# Changing a nanobody against a Listeria LXG protein

The target is an LXG domain-containing protein from Listeria, and the sequence used may cover just one domain. The binder is a nanobody (VHH). All binding outcomes here are judged from predicted structures, so both are computed rather than measured.

Target: MPRIEIGEVRYFVEQFLRESKRLRDAMRDYRKAVAKLLVDDEIKGEFVDSAKSYYETVHYPIVDTTIECLSEADRILKKYVQDFESQVDDAF

Starting design: QVQLVESGGGLVQPRGSLRLSCAASGFTARNAIVSWYRQAPGKEREMVSTIVVRENVSNYSDSVKGRFTISRDNAKNTVYLHMNSLKPEDTAVYYCNAKYGNENPWGQGTQVTVSS

Predicted complex (target, then binder):
């Protein structure tokens, strides 16, 4: 039966927080890149204009929600580790 | 009902400054792409500046770059065009436009006149 130690929990959470930040930063970079395309007046046409509006009103909220979910997951994991460490400290 | 209302136009001396406002109602401007256009008498309407409001990312026509600044105030649901170093060739009716899903409202326009 596997054994879980506080060091293994900390390592897992640290890796998650690092990857979560990396993904959130990449998503923000993606949003900025799309925004730069959307303000480019060399790209024109009714279909292109509709696609630009679609990305702003539909796609961006999905990206924003994903970033918010990752941020909340980070908060929950940090709290979990803090609570776990407090429980271990009390035992000693 | 989605609407845009421009304000802030007027008569100004060369090298003067004005701030135009584009107030949105019936939708959240933060979720829109907002553009300022202008139309001088006898000319076609031309883009002046565009902002993706959520990202605060903007672009400008070459004729206004360095003189005009587009900005947002999400709390007031409003986009601004700060016009500095105004020239007689900036004289036009200024319109704001928003792209918000399938909605594409235009404002009524505000007159800017630059003359000595």
């Amino acid at each position: 039966m596997p054994r879980i130690e506080i060091g293994e929990v900390r390592y897992f959470v640290e890796q998650f927080l690092r990857e979560s930040k990396r993904l959130r930063d990449a998503m923000r970079d993606y949003r900025k890149a799309v925004a730069k395309l959307l303000v480019d007046d060399e790209i024109k046409g009714e279909f292109v204009d509709s696609a630009k509006s679609y990305y702003e009103t539909v796609h961006y909220p999905i990206v924003d929600t994903t970033i918010e979910c990752l941020s909340e997951a980070d908060r929950i994991l940090k709290k979990y580790v803090q609570d776990f460490e407090s429980q271990v400290d009390d035992a000693f | 009902q989605v609407q845009l209302v421009e304000s802030g136009g007027g008569l100004v001396q060369p090298r003067g400054s004005l701030r135009l406002s584009c107030a949105a109602s019936g939708f959240t401007a933060r979720n829109a792409i907002v553009s300022w256009y202008r139309q001088a008498p006898g000319k076609e309407r031309e883009m002046v500046s565009t902002i993706v409001v959520r990202e605060n990312v903007s672009n400008y026509s070459d004729s206004v770059k360095g003189r005009f600044t587009i900005s947002r105030d999400n709390a007031k649901n409003t986009v601004y065009l700060h016009m500095n170093s105004l020239k007689p060739e900036d004289t036009a009716v200024y319109y704001c436009n928003a792209k918000y899903g399938n909605e594409n409202p235009w404002g009524q326009g505000t007159q800017v006149t630059v003359s000595s």

Numbering runs sequentially along each chain and follows no antibody scheme.

The starting design sits on a largely helical surface, mostly through CDR2. Binder T50, V52, V57 and N59 together cover target A35, K36, L38 and V39. Binder E55 forms a salt bridge with target R31, while binder R54 lies on target Y60 and pairs with target D64. Elsewhere, CDR1's I33 meets target L38 and E56, framework M47 meets target D41, and CDR3's K99 meets target D49.

Each step alters the reference, meaning the best design so far, and is compared with it.

## Step 1: V57K

Adding V57K to the binder should make binding weaker. In the reference, this CDR2 valine rests on target A35 and K36. With lysine, no reliable pose emerges. A plausible reading is that a compact nonpolar contact has given way to a long, positive side chain beside the target's own lysines. V57 stays.

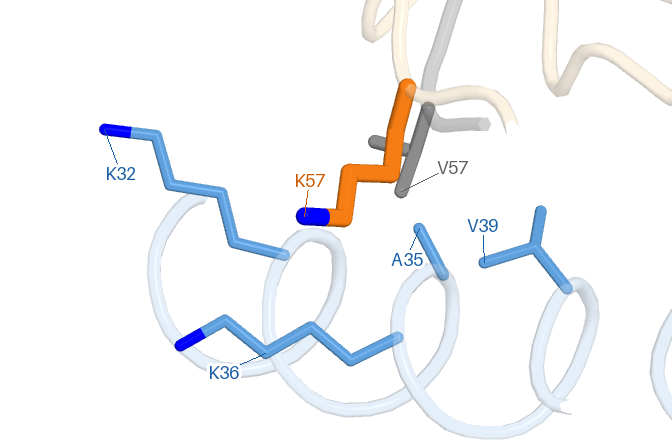
V57K near target K32, A35, K36 and V39, with the old side chain gray, the new one orange and target residues blue. Dashes in these pictures mark polar contacts in a single prediction; only those that persist from model to model count as bonds in the text.

## Step 2: T28P, A29V, R30Y

The predicted affinity of the T28P, A29V, R30Y variant is maintained. None of these CDR1 positions holds a steady contact before or after, which probably explains the tolerance. Binder R54 comes close to the like-charged target R31, with no evident net cost. The reference is unchanged.

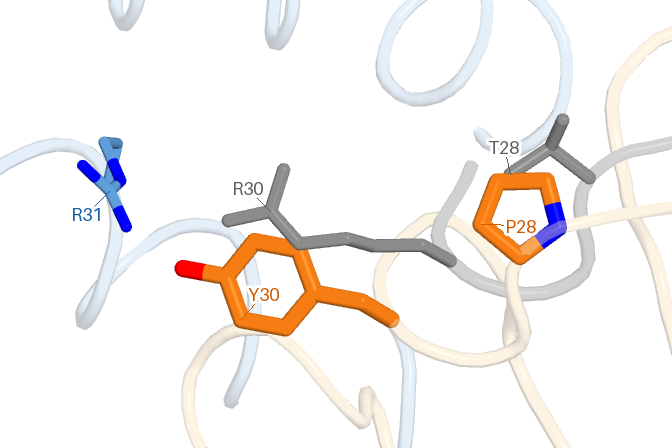
R30Y and T28P, shown with target R31.

## Step 3: T28A

Grafting T28A onto the reference leaves its modelled grip unchanged. Neither threonine nor alanine engages the target consistently from this CDR1 position, so trimming the side chain removes nothing from the interface. The change is not kept.

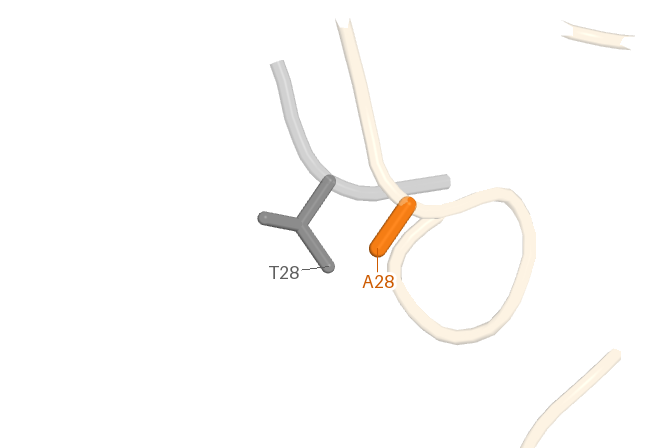
T28A, with no target residue near enough to draw.

## Step 4: N31F, A32S

Relative to the reference, N31F with A32S is predicted to give an equivalent binder. Both CDR1 positions only graze target E56, before and after, so the added ring and hydroxyl find little to work with. Binder R54 again approaches target R31. Neither change is carried forward.

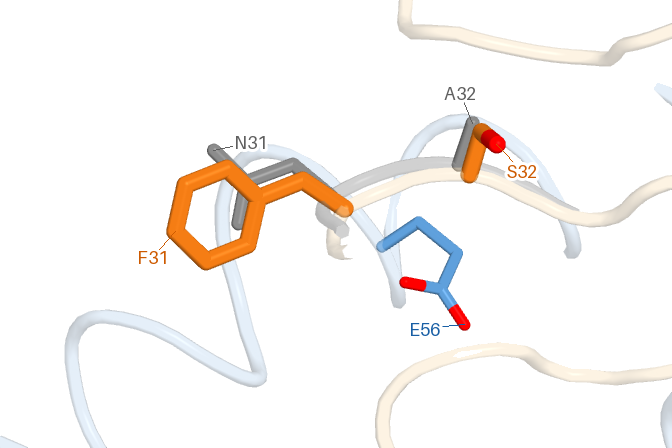
N31F and A32S beside target E56.

## Step 5: N31S, S58F

Adding N31S and S58F should make binding no different. Serine at binder position 31 gives up a marginal contact with target E56. In CDR2, phenylalanine merely brushes target V39, as serine did, so its extra surface seems to go unused. Binder R54 also leaves target Y60. The reference stands.

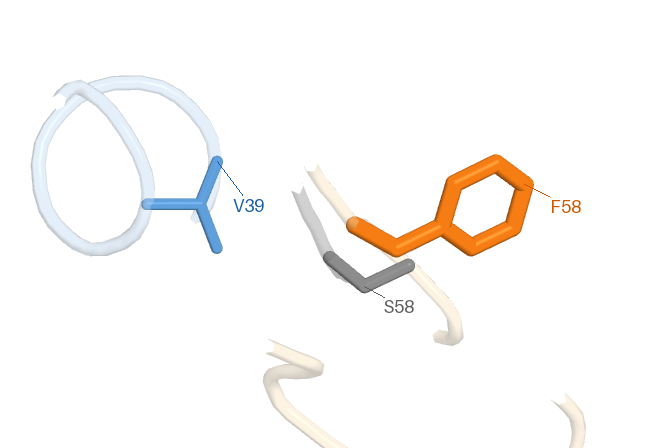
S58F beside target V39.

## Step 6: G101K

The G101K variant's computed affinity holds level. This CDR3 glycine skims target S53 and T57, whereas lysine lies against T57 and makes a backbone hydrogen bond to S53. The position evidently has room for a side chain, though the contacts do not explain why these additions bring no gain. G101 remains.

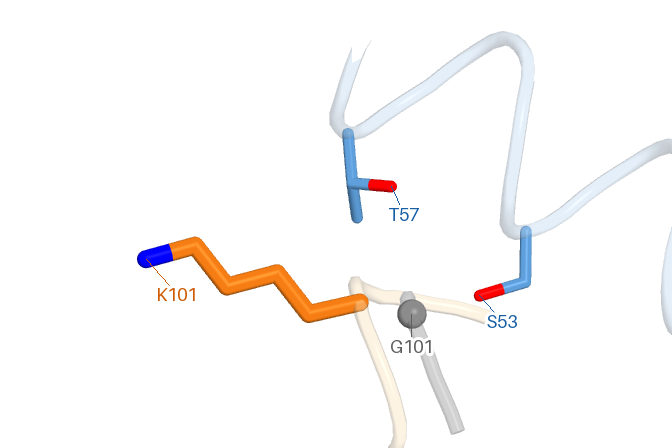
G101K with target S53 and T57.

## Step 7: E103K

Grafting E103K onto the reference leaves its predicted hold on the target as it was. This CDR3 position has no lasting contact with either charge, which fits the indifference to the reversal. Binder R54 once more sits near target R31. The change is set aside.

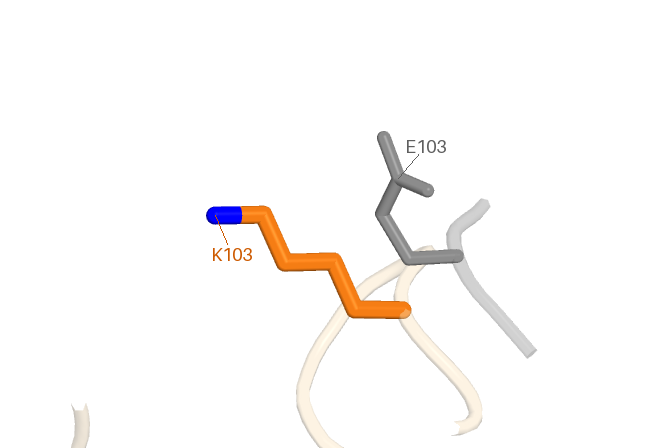
E103K, with no target residue within drawing range.

## Step 8: N31K, V52I, K99Y

Relative to the reference, N31K, V52I and K99Y together make a better predicted binder. In CDR2, I52 keeps valine's contacts with target A35, L38 and V39, and with one more carbon also reaches target Y55. In CDR3, Y99 still lies against target D49, now hydrogen bonds to it, and extends onto target K52. Binder K31 remains peripheral to target E56.

The surroundings adjust too. Binder Y37 gains a hydrogen bond to target E42, and binder M47 moves from target D41 to E42 and I43. Binder I33 loses target L38, and binder T50 loses target V39. Fuller packing at positions 52 and 99 is a reasonable explanation, but this step cannot divide the credit. All three changes enter the reference.

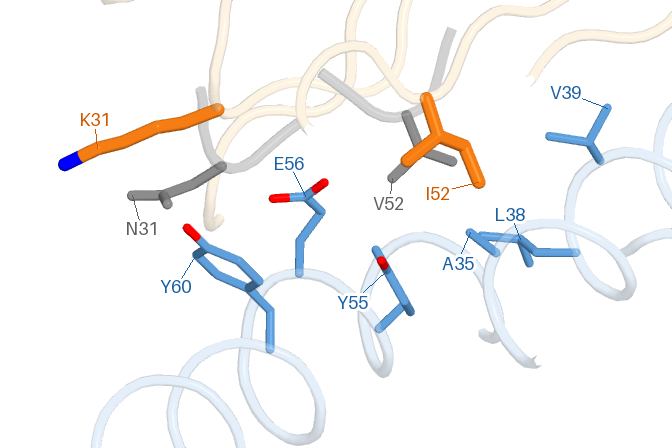
V52I and N31K with target A35, L38, V39, Y55, E56 and Y60.

## Step 9: N59E

Adding N59E should make binding much weaker. In the reference, this CDR2 asparagine rests on target V39 and I43 and hydrogen bonds to target D40. The variant has no dependable pose. Glutamate would bring negative charge to the target's acidic run of D40, D41 and E42, so repulsion is a likely cause. N59 is retained.

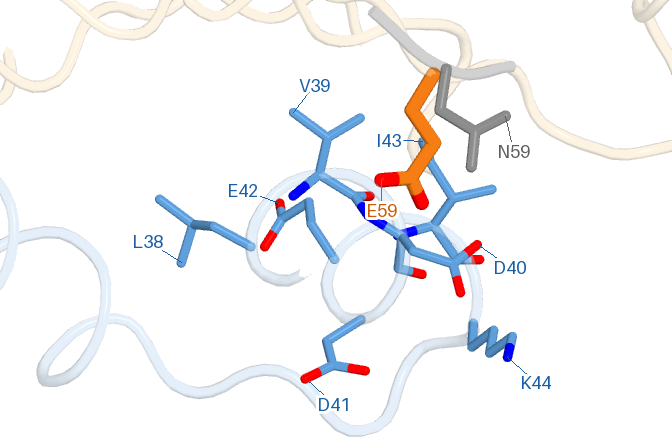
N59E laid onto the reference pose, with target residues L38 through K44.

## Step 10: E55W, V57M

The predicted affinity of the E55W, V57M variant falls sharply. Binder E55 normally lies on target R31 and A35, with a salt bridge to R31 and a backbone hydrogen bond to target K32. Binder V57 covers target A35, K36 and V39. The variant cannot be placed with confidence. Tryptophan cannot form the salt bridge, and both replacements may crowd the helix, though their effects are not separated. Both are discarded.

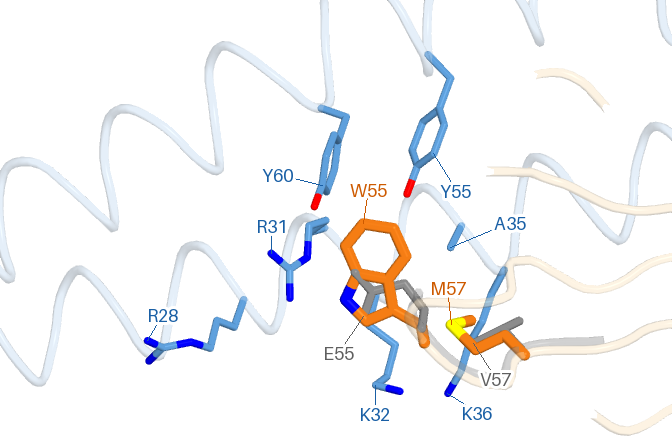
E55W and V57M laid onto the reference pose, near target R31, K32, A35, K36 and Y60.

## Step 11: Y99D

Grafting Y99D onto the reference greatly loosens its modelled grip. The tyrosine lies across target D49 and K52 and hydrogen bonds to D49, while the aspartate variant yields no trustworthy pose. Lysine and tyrosine have both been accommodated here, which suggests that a long side chain suits the site and a short acid facing target D49 does not. Y99 stays.

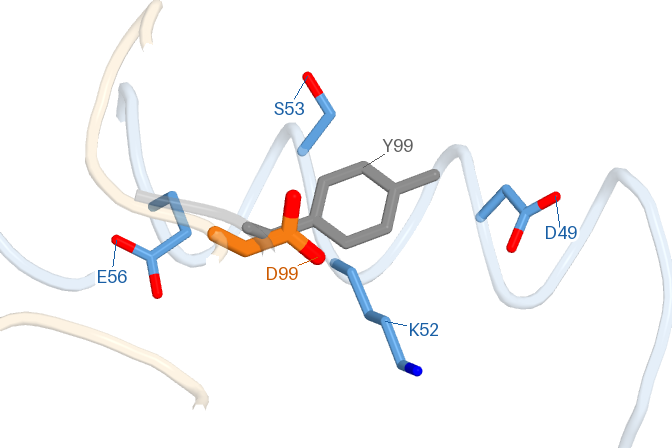
Y99D with target D49, K52, S53 and E56.

## Step 12: I52M, E55D, N102R

Relative to the reference, I52M, E55D and N102R make a far poorer predicted binder, with no well-defined pose. Methionine replaces a branched side chain fitted against target A35, L38, V39 and Y55. Aspartate keeps the charge of binder E55 but may fall short of target R31. Arginine replaces a CDR3 residue that only skirts target S53 and T57. The CDR2 changes are the more obvious suspects, but none is tested alone. The reference is kept.

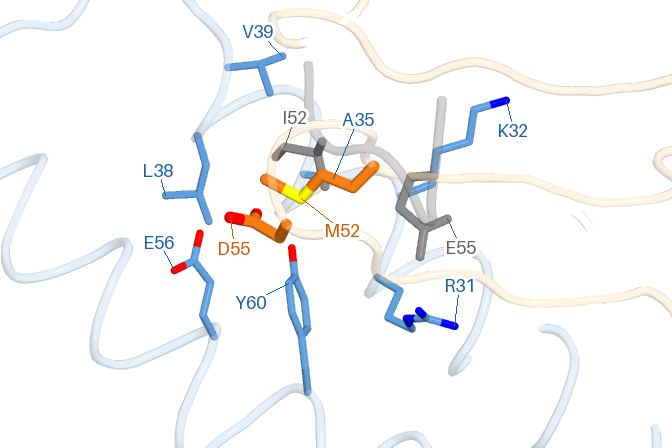
I52M and E55D with target R31, K32, A35, L38, V39, E56 and Y60.

## Step 13: A32K, E55K, Y100R

Adding A32K, E55K and Y100R should make binding far weaker. Binder A32 and Y100 have only glancing contact with target E56, whereas binder E55 holds the salt bridge to target R31. No convincing pose remains. Lysine at position 55 would face target R31 and K32 with like charge, a plausible cause, although the other changes may contribute. None is adopted.

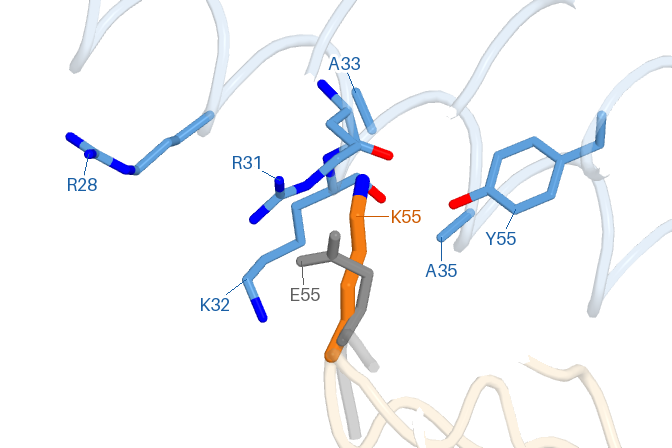
E55K laid onto the reference pose, near target R28, R31, K32, A35 and Y55.

## Step 14: R54M, N56D

The R54M, N56D variant's predicted affinity increases. In CDR2, methionine lies on target Y60 as arginine did, and position 56 has no steady contact in either form. Binder I33 gains target F47, and binder T50 gains target V39 and I43. Binder I33 leaves target E56, and the hydrogen bonds from binder Y37 to target E42 and binder Y99 to target D49 disappear.

Together, the changes make the loop more negative near the target's basic R31, K32 and K36 while preserving the contact with the aromatic ring. That may explain the gain, but neither change is isolated. Both join the reference.

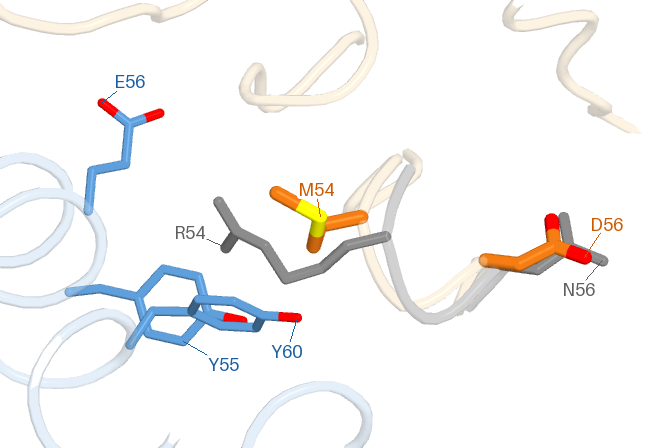
R54M and N56D with target Y55, E56 and Y60.

## Step 15: K31R, S35T, T50N

Grafting K31R, S35T and T50N onto the reference severely loosens its predicted grip, leaving no reliable pose. Binder K31 and S35 only lightly touch target E56 and E42, respectively. Binder T50 is more involved, lying against target V39, E42 and I43. Asparagine may suit that partly nonpolar spot poorly, and an extra methyl at binder position 35 may crowd it. The cause is unresolved, and all three are dropped.

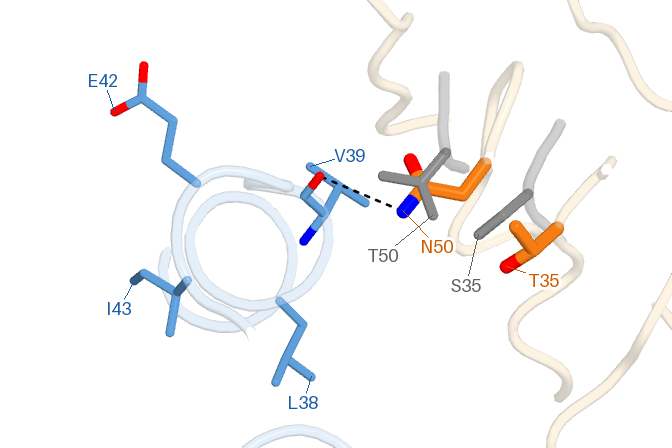
T50N and S35T with target L38, V39, E42 and I43.

## Step 16: K31M, S58N, G101I

Relative to the reference, K31M, S58N and G101I are expected to make a much poorer binder. Binder K31 and S58 sit at the margins, by target E56 and V39, while binder G101 now makes a backbone hydrogen bond to target E56. The variant's placement is uncertain. A branched, wholly nonpolar side chain may be awkward beside that carboxylate, but the contacts do not single out a cause. The reference stands.

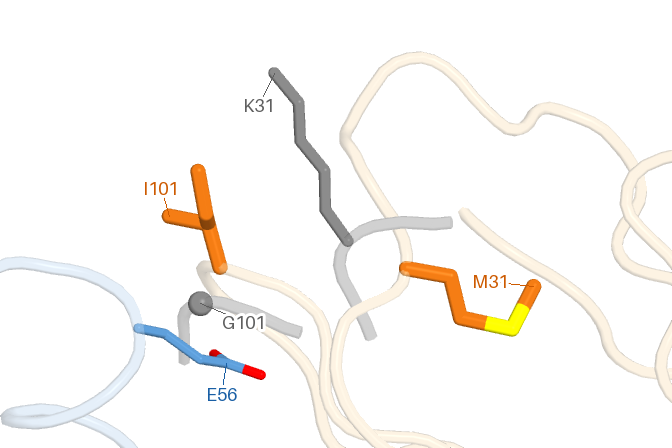
G101I and K31M laid onto the reference pose, beside target E56.

## Step 17: G101T

Adding G101T should make binding tighter. Threonine preserves the backbone hydrogen bond to target E56 and adds a side-chain hydrogen bond to the same residue. The gain comes even though binder N59 loses its hydrogen bond to target D40, and binder Y99 loses both a hydrogen bond to the target D49 backbone and contact with target E56.

Lysine here was neutral in an earlier background, and isoleucine was part of a much weaker predicted variant. Threonine is branched like isoleucine, so its well-placed hydroxyl probably matters more than its bulk. T101 enters the reference.

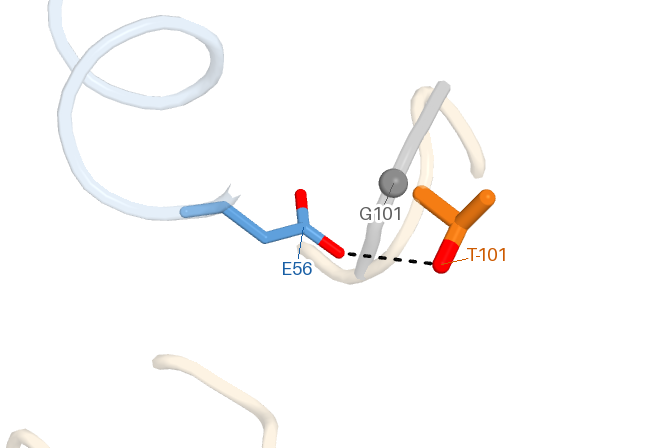
G101T beside target E56.

## Step 18: I52V

The I52V variant's computed affinity drops steeply. Isoleucine spans target A35, L38, V39 and Y55, whereas valine keeps only A35, and the pose shifts. Binder I33 trades target F47 for L38, and binder M47 loses target E42 and I43. New hydrogen bonds from binder N59 to the target V39 backbone and from binder Y99 to target D49 do not compensate.

This reversal isolates one change from step 8. Valine served in the starting design, but in this background isoleucine's extra carbon appears to keep the wider interface seated. I52 stays.

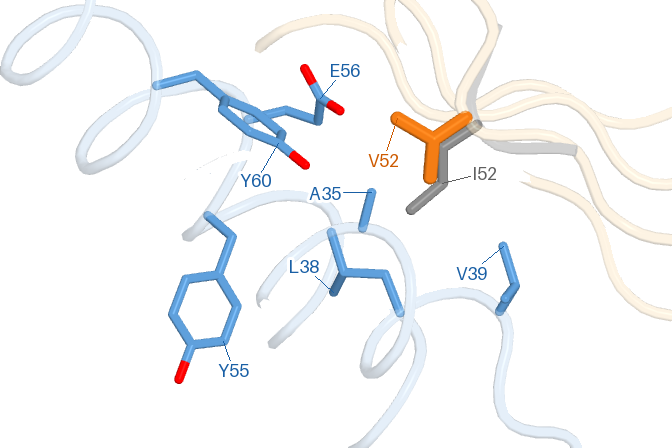
I52V with target A35, L38, V39, Y55, E56 and Y60.

## The resulting design

The best design overall comes from step 17 and carries N31K, V52I, R54M, N56D, K99Y and G101T. It is predicted to bind far better than the start, with a confidently modelled interface.

Final design: QVQLVESGGGLVQPRGSLRLSCAASGFTARKAIVSWYRQAPGKEREMVSTIIVMEDVSNYSDSVKGRFTISRDNAKNTVYLHMNSLKPEDTAVYYCNAYYTNENPWGQGTQVTVSS

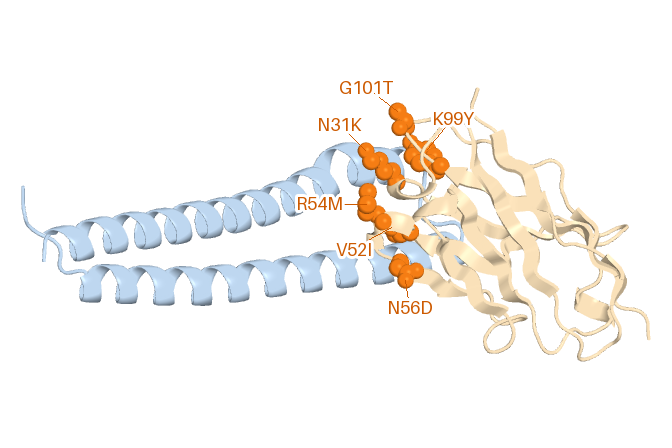
The final complex, with the target pale blue, the binder pale orange and side chains that differ from the start as orange spheres.

## What this target wants

The predictions favor close nonpolar packing on target A35, L38, V39 and Y55. Isoleucine at binder position 52 is the best-supported choice, with a compact valine at 57 alongside. Binder M47, T50 and N59 extend the cover toward target I43, and binder I33 meets target F47 and K52.

Around that core, they favor a threonine at binder 101 to hydrogen bond with target E56, and a long, nonacidic residue such as tyrosine at 99 across target D49 and K52. Glutamate at binder 55 to pair with target R31, and methionine at 54 on target Y60, also fit, though that evidence comes from combined changes.

The predictions argue against lysine at binder 57, glutamate at 59, aspartate at 99 and shortening I52. Changes at binder 28 to 30 and 103 make little predicted difference, so the positions worth most care are those that face the target helices.